The binder covers a surface made of two parts: a group of helices that expose nonpolar side chains among several arginines, and a long, proline-containing tail at the end of the chain. This surface belongs to a DUF2489 domain-containing protein from an unclassified Lysobacter. All structures and outcomes here come from computed predictions of the interface, and no affinity has been measured.

Target sequence: MDAETLRFLITIVGATATFCWGLWTWRTARRDQLQAQRQEGERLAEARRIEATRPFLEKQLELYAEAARVCARIASAHDGADAVARFWELYWGELALVENREVEAKMVQFGQALQYMPEDRSELRHRALELAAACRASLARSWGVDAWVAPDLASERSGPPKRA

Starting binder: SEEERERREDRLFELAMLGLELAFLIATKGGGSPRVRRLLEEAKEFYNWAYRELQYPDYNADLVEDAIREIKELLEEVIAS

Modelled complex:
């Protein structure tokens, strides 16, 4: 094999190696770029999701707090005619737009108690407390704070926490 | 007695209203500063304790009232942050 043929073969091998390495580096960079674009898109979608849900959460808090207060007023035998009217306005209207299934069920149960047992203050107070608990749980679930739903009542009774 | 049951239920209602506000603040400010996150965790601890304590017929009313006051102070600090 003469020197001209050897130089030619070395040139071909070198060019092939450079091309293959170039393709490999380009393919790796393209994958890294696509991965970075996906991660940025996921972060932007999460930020849009949070920002889009804040007005809903504010409305949910407003209406849930009002519903709980209205039920408490009815159950406490305060001048309740306005409170009863407001309960039914919430039940048939604005609350239905923000409630989950559990809050809906507790609204139904309070409404039934109000219709069929309006003088049973203990029952009305119990149903109002259940509604308030359902509203809190619904708020917590709306944005993934679902670990805070209700205290574990099977645990051993303890003393109060201390402020750090 | 009926009066004691009504006082317990009134404390449960007050705690429930604080619970609503706490859940909202955790959702809207829980991604904030380390101080805000600590305040919210402390409020959650007082809430969970008070809720559990109120389930007992012989609950300590003075300690529950103290816990409710602490929750209110903690939430006010969060709102002011």
């Amino acid at each position: 094999m003469d020197a001209e043929t050897l130089r030619f073969l070395i040139t071909i091998v070198g060019a092939t190696a450079t091309f293959c390495w170039g393709l490999w580096t380009w393919r790796t960079a393209r994958r890294d770029q696509l991965q970075a674009q996906r991660q940025e898109g996921e972060r932007l979608a999460e930020a849009r999701r949070i920002e889009a849900t804040r007005p809903f959460l504010e409305k949910q808090l407003e209406l849930y707090a009002e519903a709980a207060r209205v039920c408490a007023r009815i159950a406490s035998a305060h001048d309740g005619a306005d409170a009863v009217a407001r309960f039914w306005e919430l039940y048939w209207g604005e609350l239905a737009l923000v409630e989950n299934r559990e809050v809906e069920a507790k609204m139904v149960q309070f409404g039934q108690a109000l219709q069929y047992m309006p003088e049973d203050r203990s029952e009305l107070r119990h149903r109002a407390l259940e509604l308030a608990a359902a509203c809190r749980a619904s708020l917590a679930r709306s944005w993934g704070v679902d670990a805070w739903v209700a205290p574990d009542l099977a645990s051993e009774r303890s003393g109060p926490p201390k402020r750090a | 007695s009926e009066e004691e049951r009504e006082r317990r239920e009134d404390r449960l209602f007050e705690l429930a209203m604080l619970g609503l506000e706490l859940a909202f603040l955790i959702a809207t400010k829980g991604g904030g500063s380390p101080r805000v996150r600590r305040l919210l965790e402390e409020a959650k601890e007082f809430y969970n304790w008070a809720y559990r304590e109120l389930q007992y017929p012989d609950y300590n009313a003075d300690l529950v009232e103290d816990a409710i006051r602490e929750i209110k102070e903690l939430l006010e600090e969060v709102i002011a942050s």

The binder has three helices. The first lies against the target's helices, while the second and third meet its tail. Swapped residues always belong to the binder, and the partners they contact belong to the target.

The first variant combines N48L and E53D in the second helix, where Asn48 hydrogen-bonds to Trp148 and Glu53 forms a salt bridge with Arg157. It scores below the starting design. Asp53 keeps the bridge, but Leu48 only grazes Trp148. Giving up a hydrogen bond for so little packing may be the cost, though the swaps are not separated.

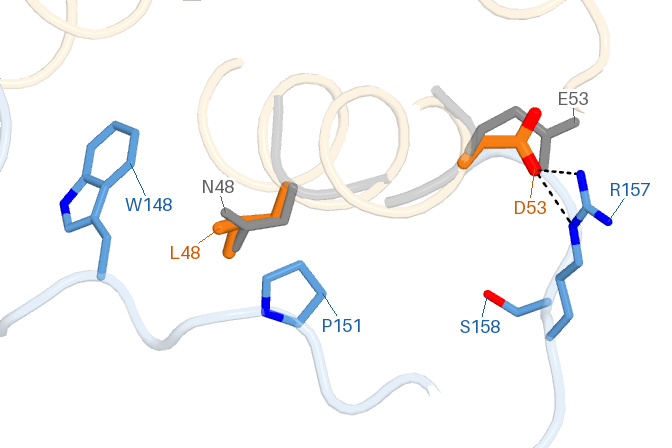
N48L and E53D near target Trp148, Pro151 and Arg157, with old side chains gray, new ones orange and target residues blue. In every panel, a dashed line is a polar contact in that particular model; a bond that most other predictions lack is treated as absent in the text.

I26W and N48W replace a first-helix isoleucine resting on Val145 and the same hydrogen-bonding asparagine. The predicted result is essentially unchanged, so the starting design stays. Trp26 adds contact with Trp148, and Trp48 spreads over Arg136, Trp148, Ala150 and Pro151. The extra packing perhaps just offsets the lost hydrogen bond.

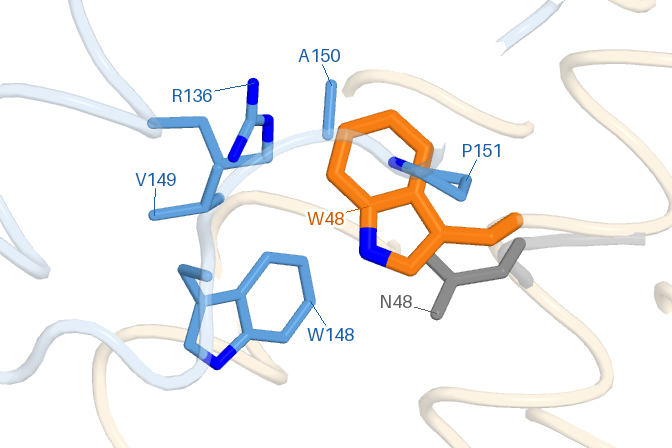
N48W with target Arg136, Trp148, Ala150 and Pro151.

A27V alters a first-helix alanine touching Trp143, and D58W a loop aspartate paired with Arg157. Together they are expected to reduce affinity. Val27 additionally reaches Leu61, while Trp58 holds Arg157 only through a backbone hydrogen bond. The missing salt bridge is a plausible cause.

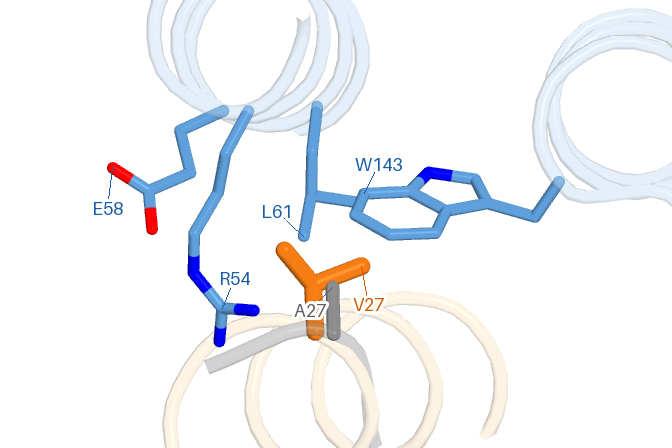
A27V near target Leu61 and Trp143, with the old binder laid onto the new pose.

In the second helix, K44Q replaces a lysine lying against Trp148. This variant outperforms the start in silico and becomes the current lead. Gln44 packs on Val149 and hydrogen-bonds to its backbone and to Arg136. A neutral amide, able to donate and accept hydrogen bonds, probably suits the neighborhood of an arginine better than another positive charge.

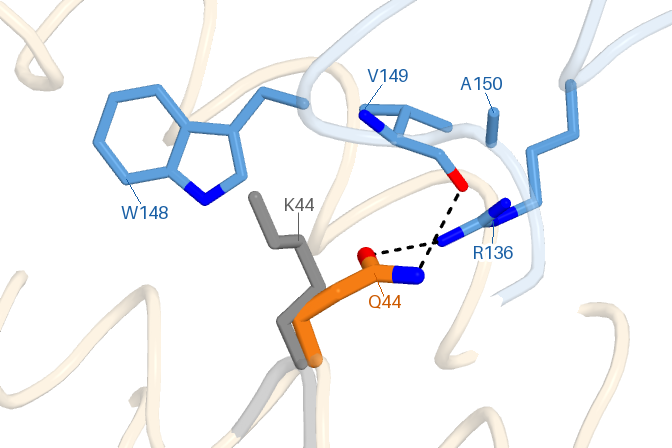
K44Q beside target Arg136, Trp148 and Val149.

L20Y and E42A come next. Leu20 sits in the first helix against Tyr64, Ala65, Cys135 and Arg136, and Glu42, in the second, hydrogen-bonds to the backbone of Ala164. The pair brings a predicted loss. Tyr20 finds the backbone of Ala132 but leaves Tyr64 and Arg136, while Ala42 has no lasting contact. Either the bulkier ring or the released tail could be responsible.

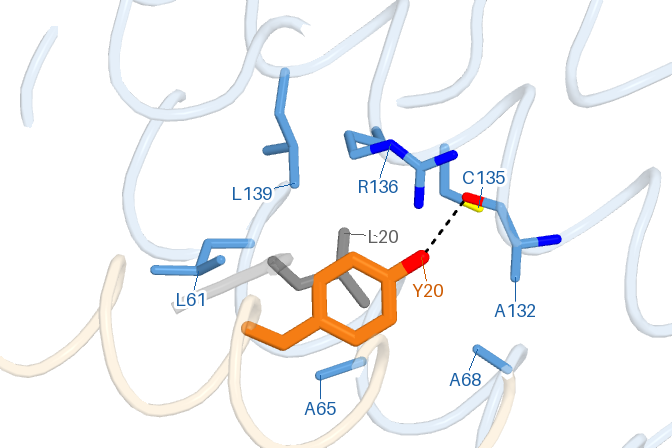
L20Y among target Ala65, Ala68, Ala132, Cys135 and Leu139.

Two first-helix residues change in L12A and F24L: Leu12 touches Leu129, and Phe24 covers Leu57, Glu58 and Leu61. The variant underperforms the current lead in silico. Ala12 still meets Leu129, but Leu24 retains only Leu61, suggesting that it leaves part of this patch uncovered.

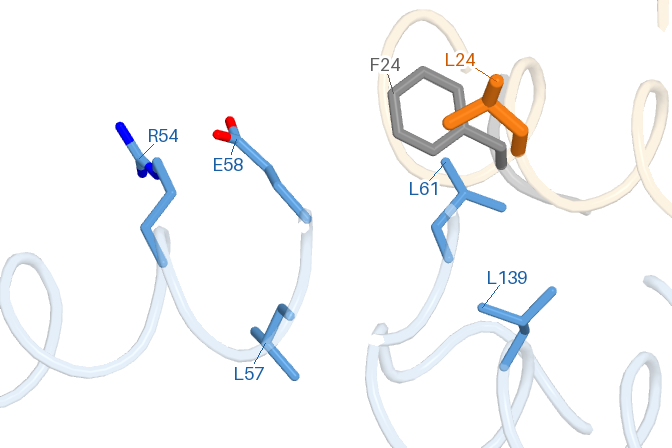
F24L facing target Leu57, Glu58 and Leu61.

I26K concerns an isoleucine that now packs on Val145, Trp148 and Val149. A large predicted loss follows. Lys26 hydrogen-bonds to the backbone of Asp146 but gives up all of that packing. As tryptophan was tolerated here in an earlier pair, the site seems to need nonpolar surface more than one particular shape.

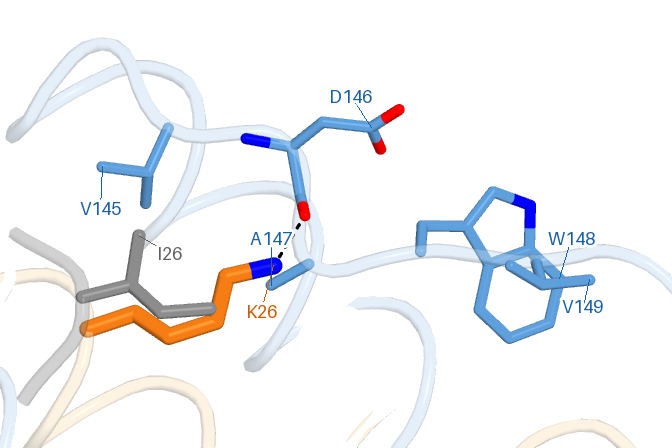
I26K near target Val145, Asp146, Trp148 and Val149.

L40T changes a second-helix leucine touching Trp148, while D58N changes the aspartate that holds Arg157 by a salt bridge and a backbone hydrogen bond. This combination scores far below the current lead. Thr40 loses touch with the target, and Asn58 hydrogen-bonds to Arg157 without the charge attraction. Both losses may matter.

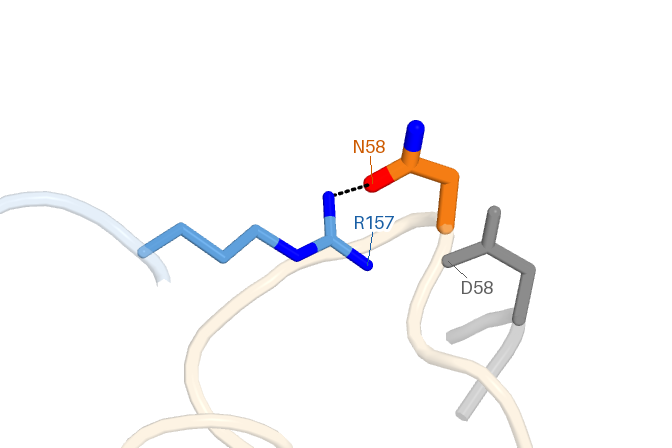
D58N with target Arg157.

L12V and L39T involve the leucine on Leu129 and a second-helix leucine with no persistent target contact. Affinity is expected to fall sharply. Val12 still touches Leu129 and Thr39 stays off the interface, so their contacts do not explain the result. Both new residues are branched at the beta carbon, which might destabilize the helices.

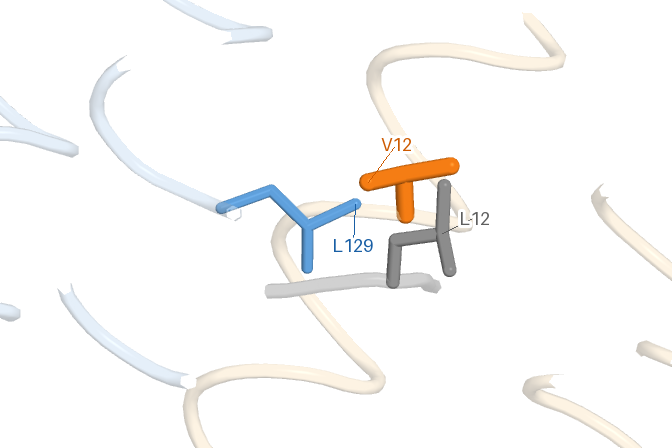
L12V against target Leu129.

E9F replaces a first-helix glutamate salt-bridged to Arg125, and Y47F a second-helix tyrosine packed on Arg136. The variant shows a predicted gain and takes over as the current lead. Phe9 lies on Ala72, Arg125 and Leu129, while the binder's Glu2 now supplies a bridge to Arg125. Phe47 packs on both Arg136 and Trp148. Wider nonpolar coverage with the charge still paired may explain the gain, though neither swap can be credited alone.

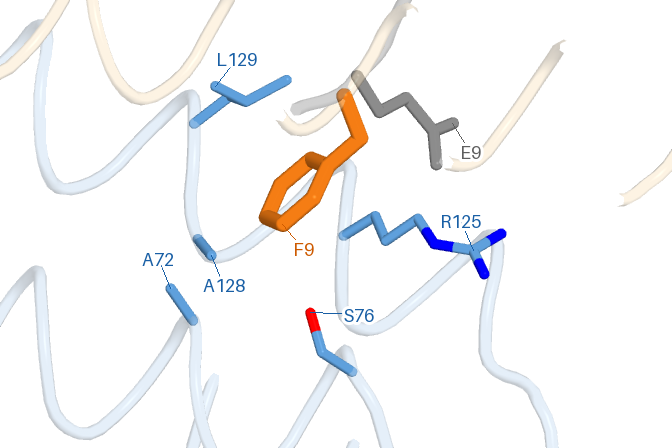
E9F among target Ala72, Arg125 and Leu129.

A23Y enlarges a first-helix alanine nestled against Arg136, Leu139 and Ala140. It scores below the current lead. Tyr23 reaches Trp148 and hydrogen-bonds to its backbone, but loses Leu139, and the binder's Leu22 comes off Trp148. The ring appears to displace existing packing.

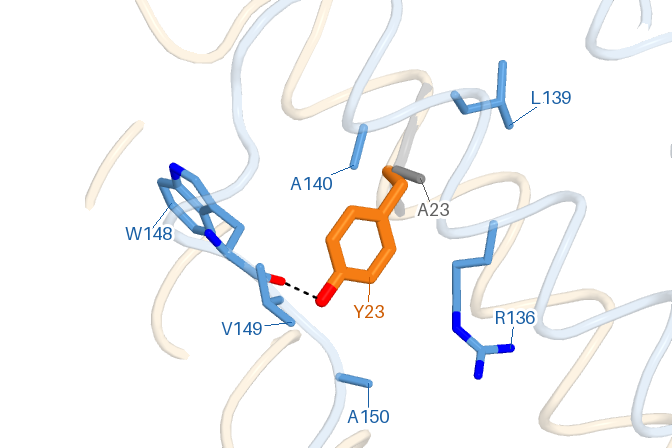
A23Y near target Arg136, Leu139, Ala140 and Trp148.

F24L returns on its own, again replacing the ring over Leu57, Glu58 and Leu61. It underperforms by a wide margin in silico. Once more Leu24 keeps only Leu61. With the swap isolated, it is reasonable to infer that this patch needs the breadth of the aromatic ring.

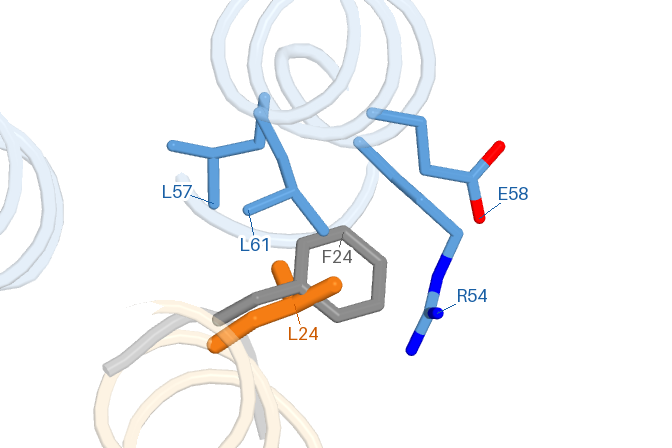
F24L beside target Arg54, Leu57, Glu58 and Leu61.

A27Y acts on the alanine that packs on Trp143 and hydrogen-bonds to it through the binder's backbone. The predicted loss is large. Tyr27 touches Ile50, Leu57, Trp143 and Val145 and hydrogen-bonds to Thr53, yet the backbone bond disappears, and the binder's Leu22 and Ile26 both leave Trp148. The long ring may force its neighbors out of position.

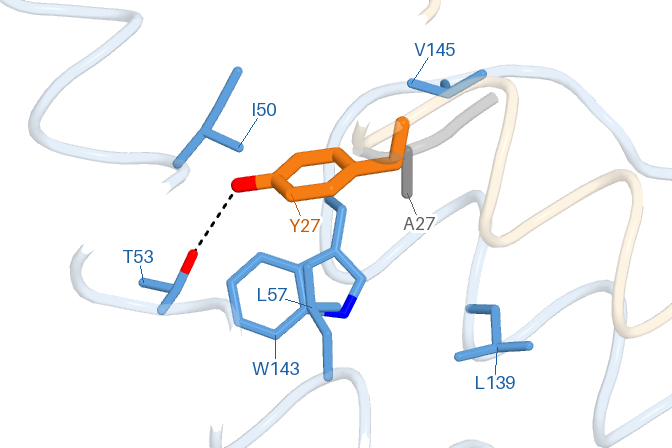
A27Y among target Ile50, Thr53, Leu57, Trp143 and Val145.

L20Q changes the leucine now on Ala65, Cys135, Arg136 and Leu139, and Y56F a loop tyrosine lying on Arg157. The variant scores level with the current lead, which is retained. Gln20 preserves most of the packing and hydrogen-bonds to the backbone of Ala65, which may compensate for its polarity. Phe56 still rests on Arg157, so the hydroxyl looks dispensable.

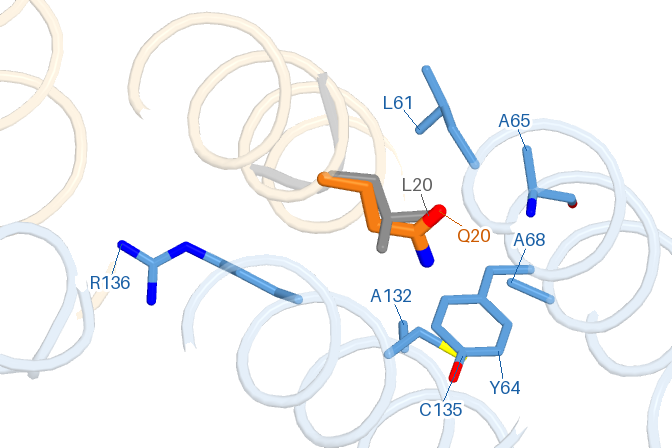
L20Q among target Tyr64, Ala65, Cys135 and Arg136.

F9M and L22K replace the ring on Ala72, Arg125 and Leu129 and the first-helix leucine on Trp148. They are expected to reduce affinity greatly. Neither new residue keeps a steady contact, and the binder shifts on the target. Removing nonpolar support at separate points along one helix probably loosens its seating.

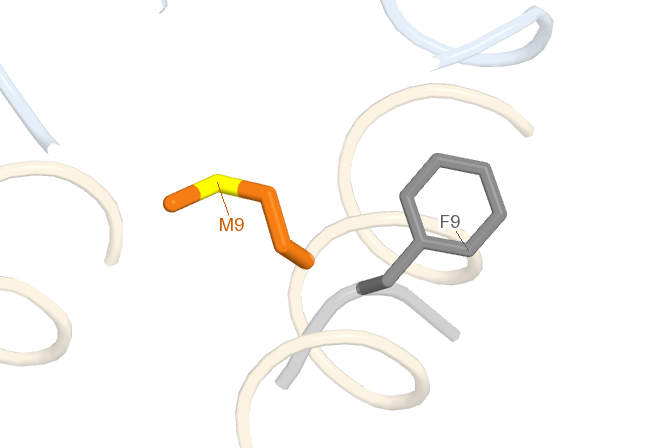
F9M, with the old binder laid onto the new pose and no target residue near enough to draw.

E42Q and F46E both face the tail, where Glu42 hydrogen-bonds to the backbone of Ala164 and Phe46 packs on Pro161 and Arg163. The variant scores far below the current lead. No reliable binding arrangement is predicted, so its contacts cannot be read. Replacing a ring with a carboxylate beside a proline is one possible cause.

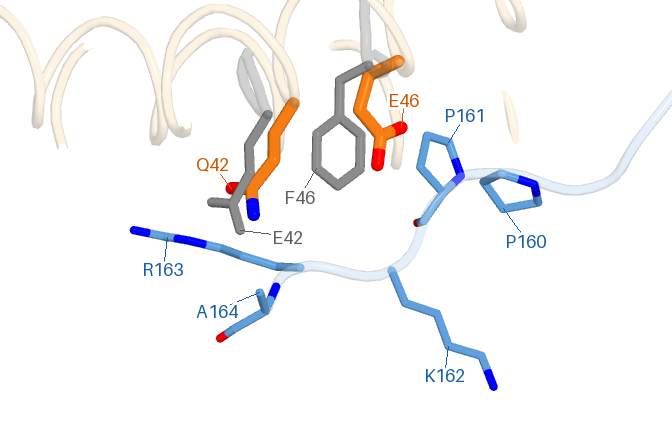
E42Q and F46E near target Pro161, Arg163 and Ala164, with the variant laid onto the earlier design's pose.

A16E and A27I change two first-helix alanines, one just brushing Ala132 and the other against Trp143. This variant is expected to enhance affinity and becomes the current lead. Glu16 packs on Ala132 and Ala133 and forms a salt bridge with Arg136. Ile27 fits among Leu57, Leu139, Trp143 and Val145. It may fill that hollow better than valine without tyrosine's crowding, but the new bridge could equally account for the gain.

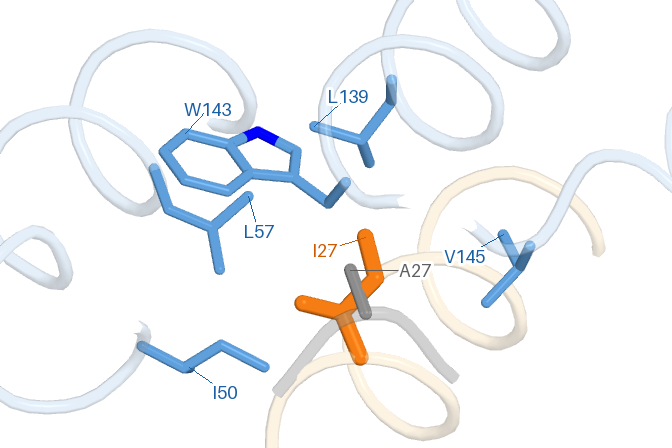
A27I among target Leu57, Leu139, Trp143 and Val145.

This last variant is the best overall. It carries E9F, A16E, A27I, K44Q and Y47F, scores far above the start, and has a confidently predicted interface.

Final binder: SEEERERRFDRLFELEMLGLELAFLIITKGGGSPRVRRLLEEAQEFFNWAYRELQYPDYNADLVEDAIREIKELLEEVIAS

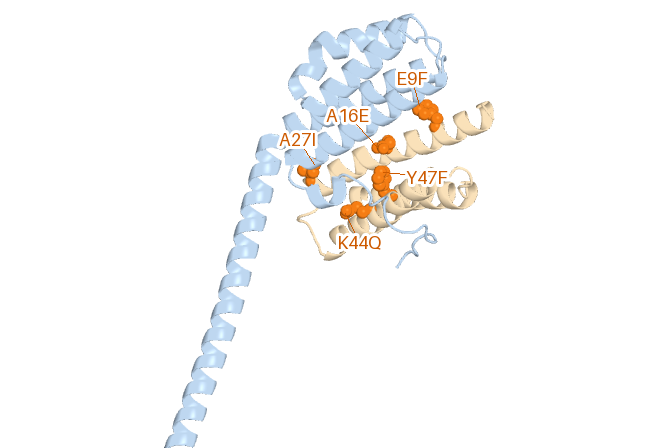
The final complex, with the target pale blue, the binder pale orange and side chains that differ from the start shown as orange spheres.

Against this target, the predictions favor a largely nonpolar first helix. The clearest cases are phenylalanine at binder position 24, over the target's Leu57 and Leu61, and a nonpolar residue at 26, beside Val145 and Trp148. Position 23 does better with alanine than tyrosine, and 20 accommodates leucine or glutamine. Paired swaps also support phenylalanine at 9 and 47 and isoleucine at 27. At 44, glutamine is preferred to lysine, although in the final model it packs on Trp148 without its earlier hydrogen bonds.

The favored design also meets the target's arginines with acids: Glu2 for Arg125, Glu16 for Arg136, Glu53 and Asp58 for Arg157, and Glu42, Glu70, Glu73 and Glu77 for Arg163. The binder's Phe46 and Trp49 cover prolines in the tail, though several of these contacts were never varied. The predictions argue against lysine at 26, tyrosine at 23 or 27 and leucine at 24, and, less directly, against removing the charge at 58 or putting charged residues at 22 or 46.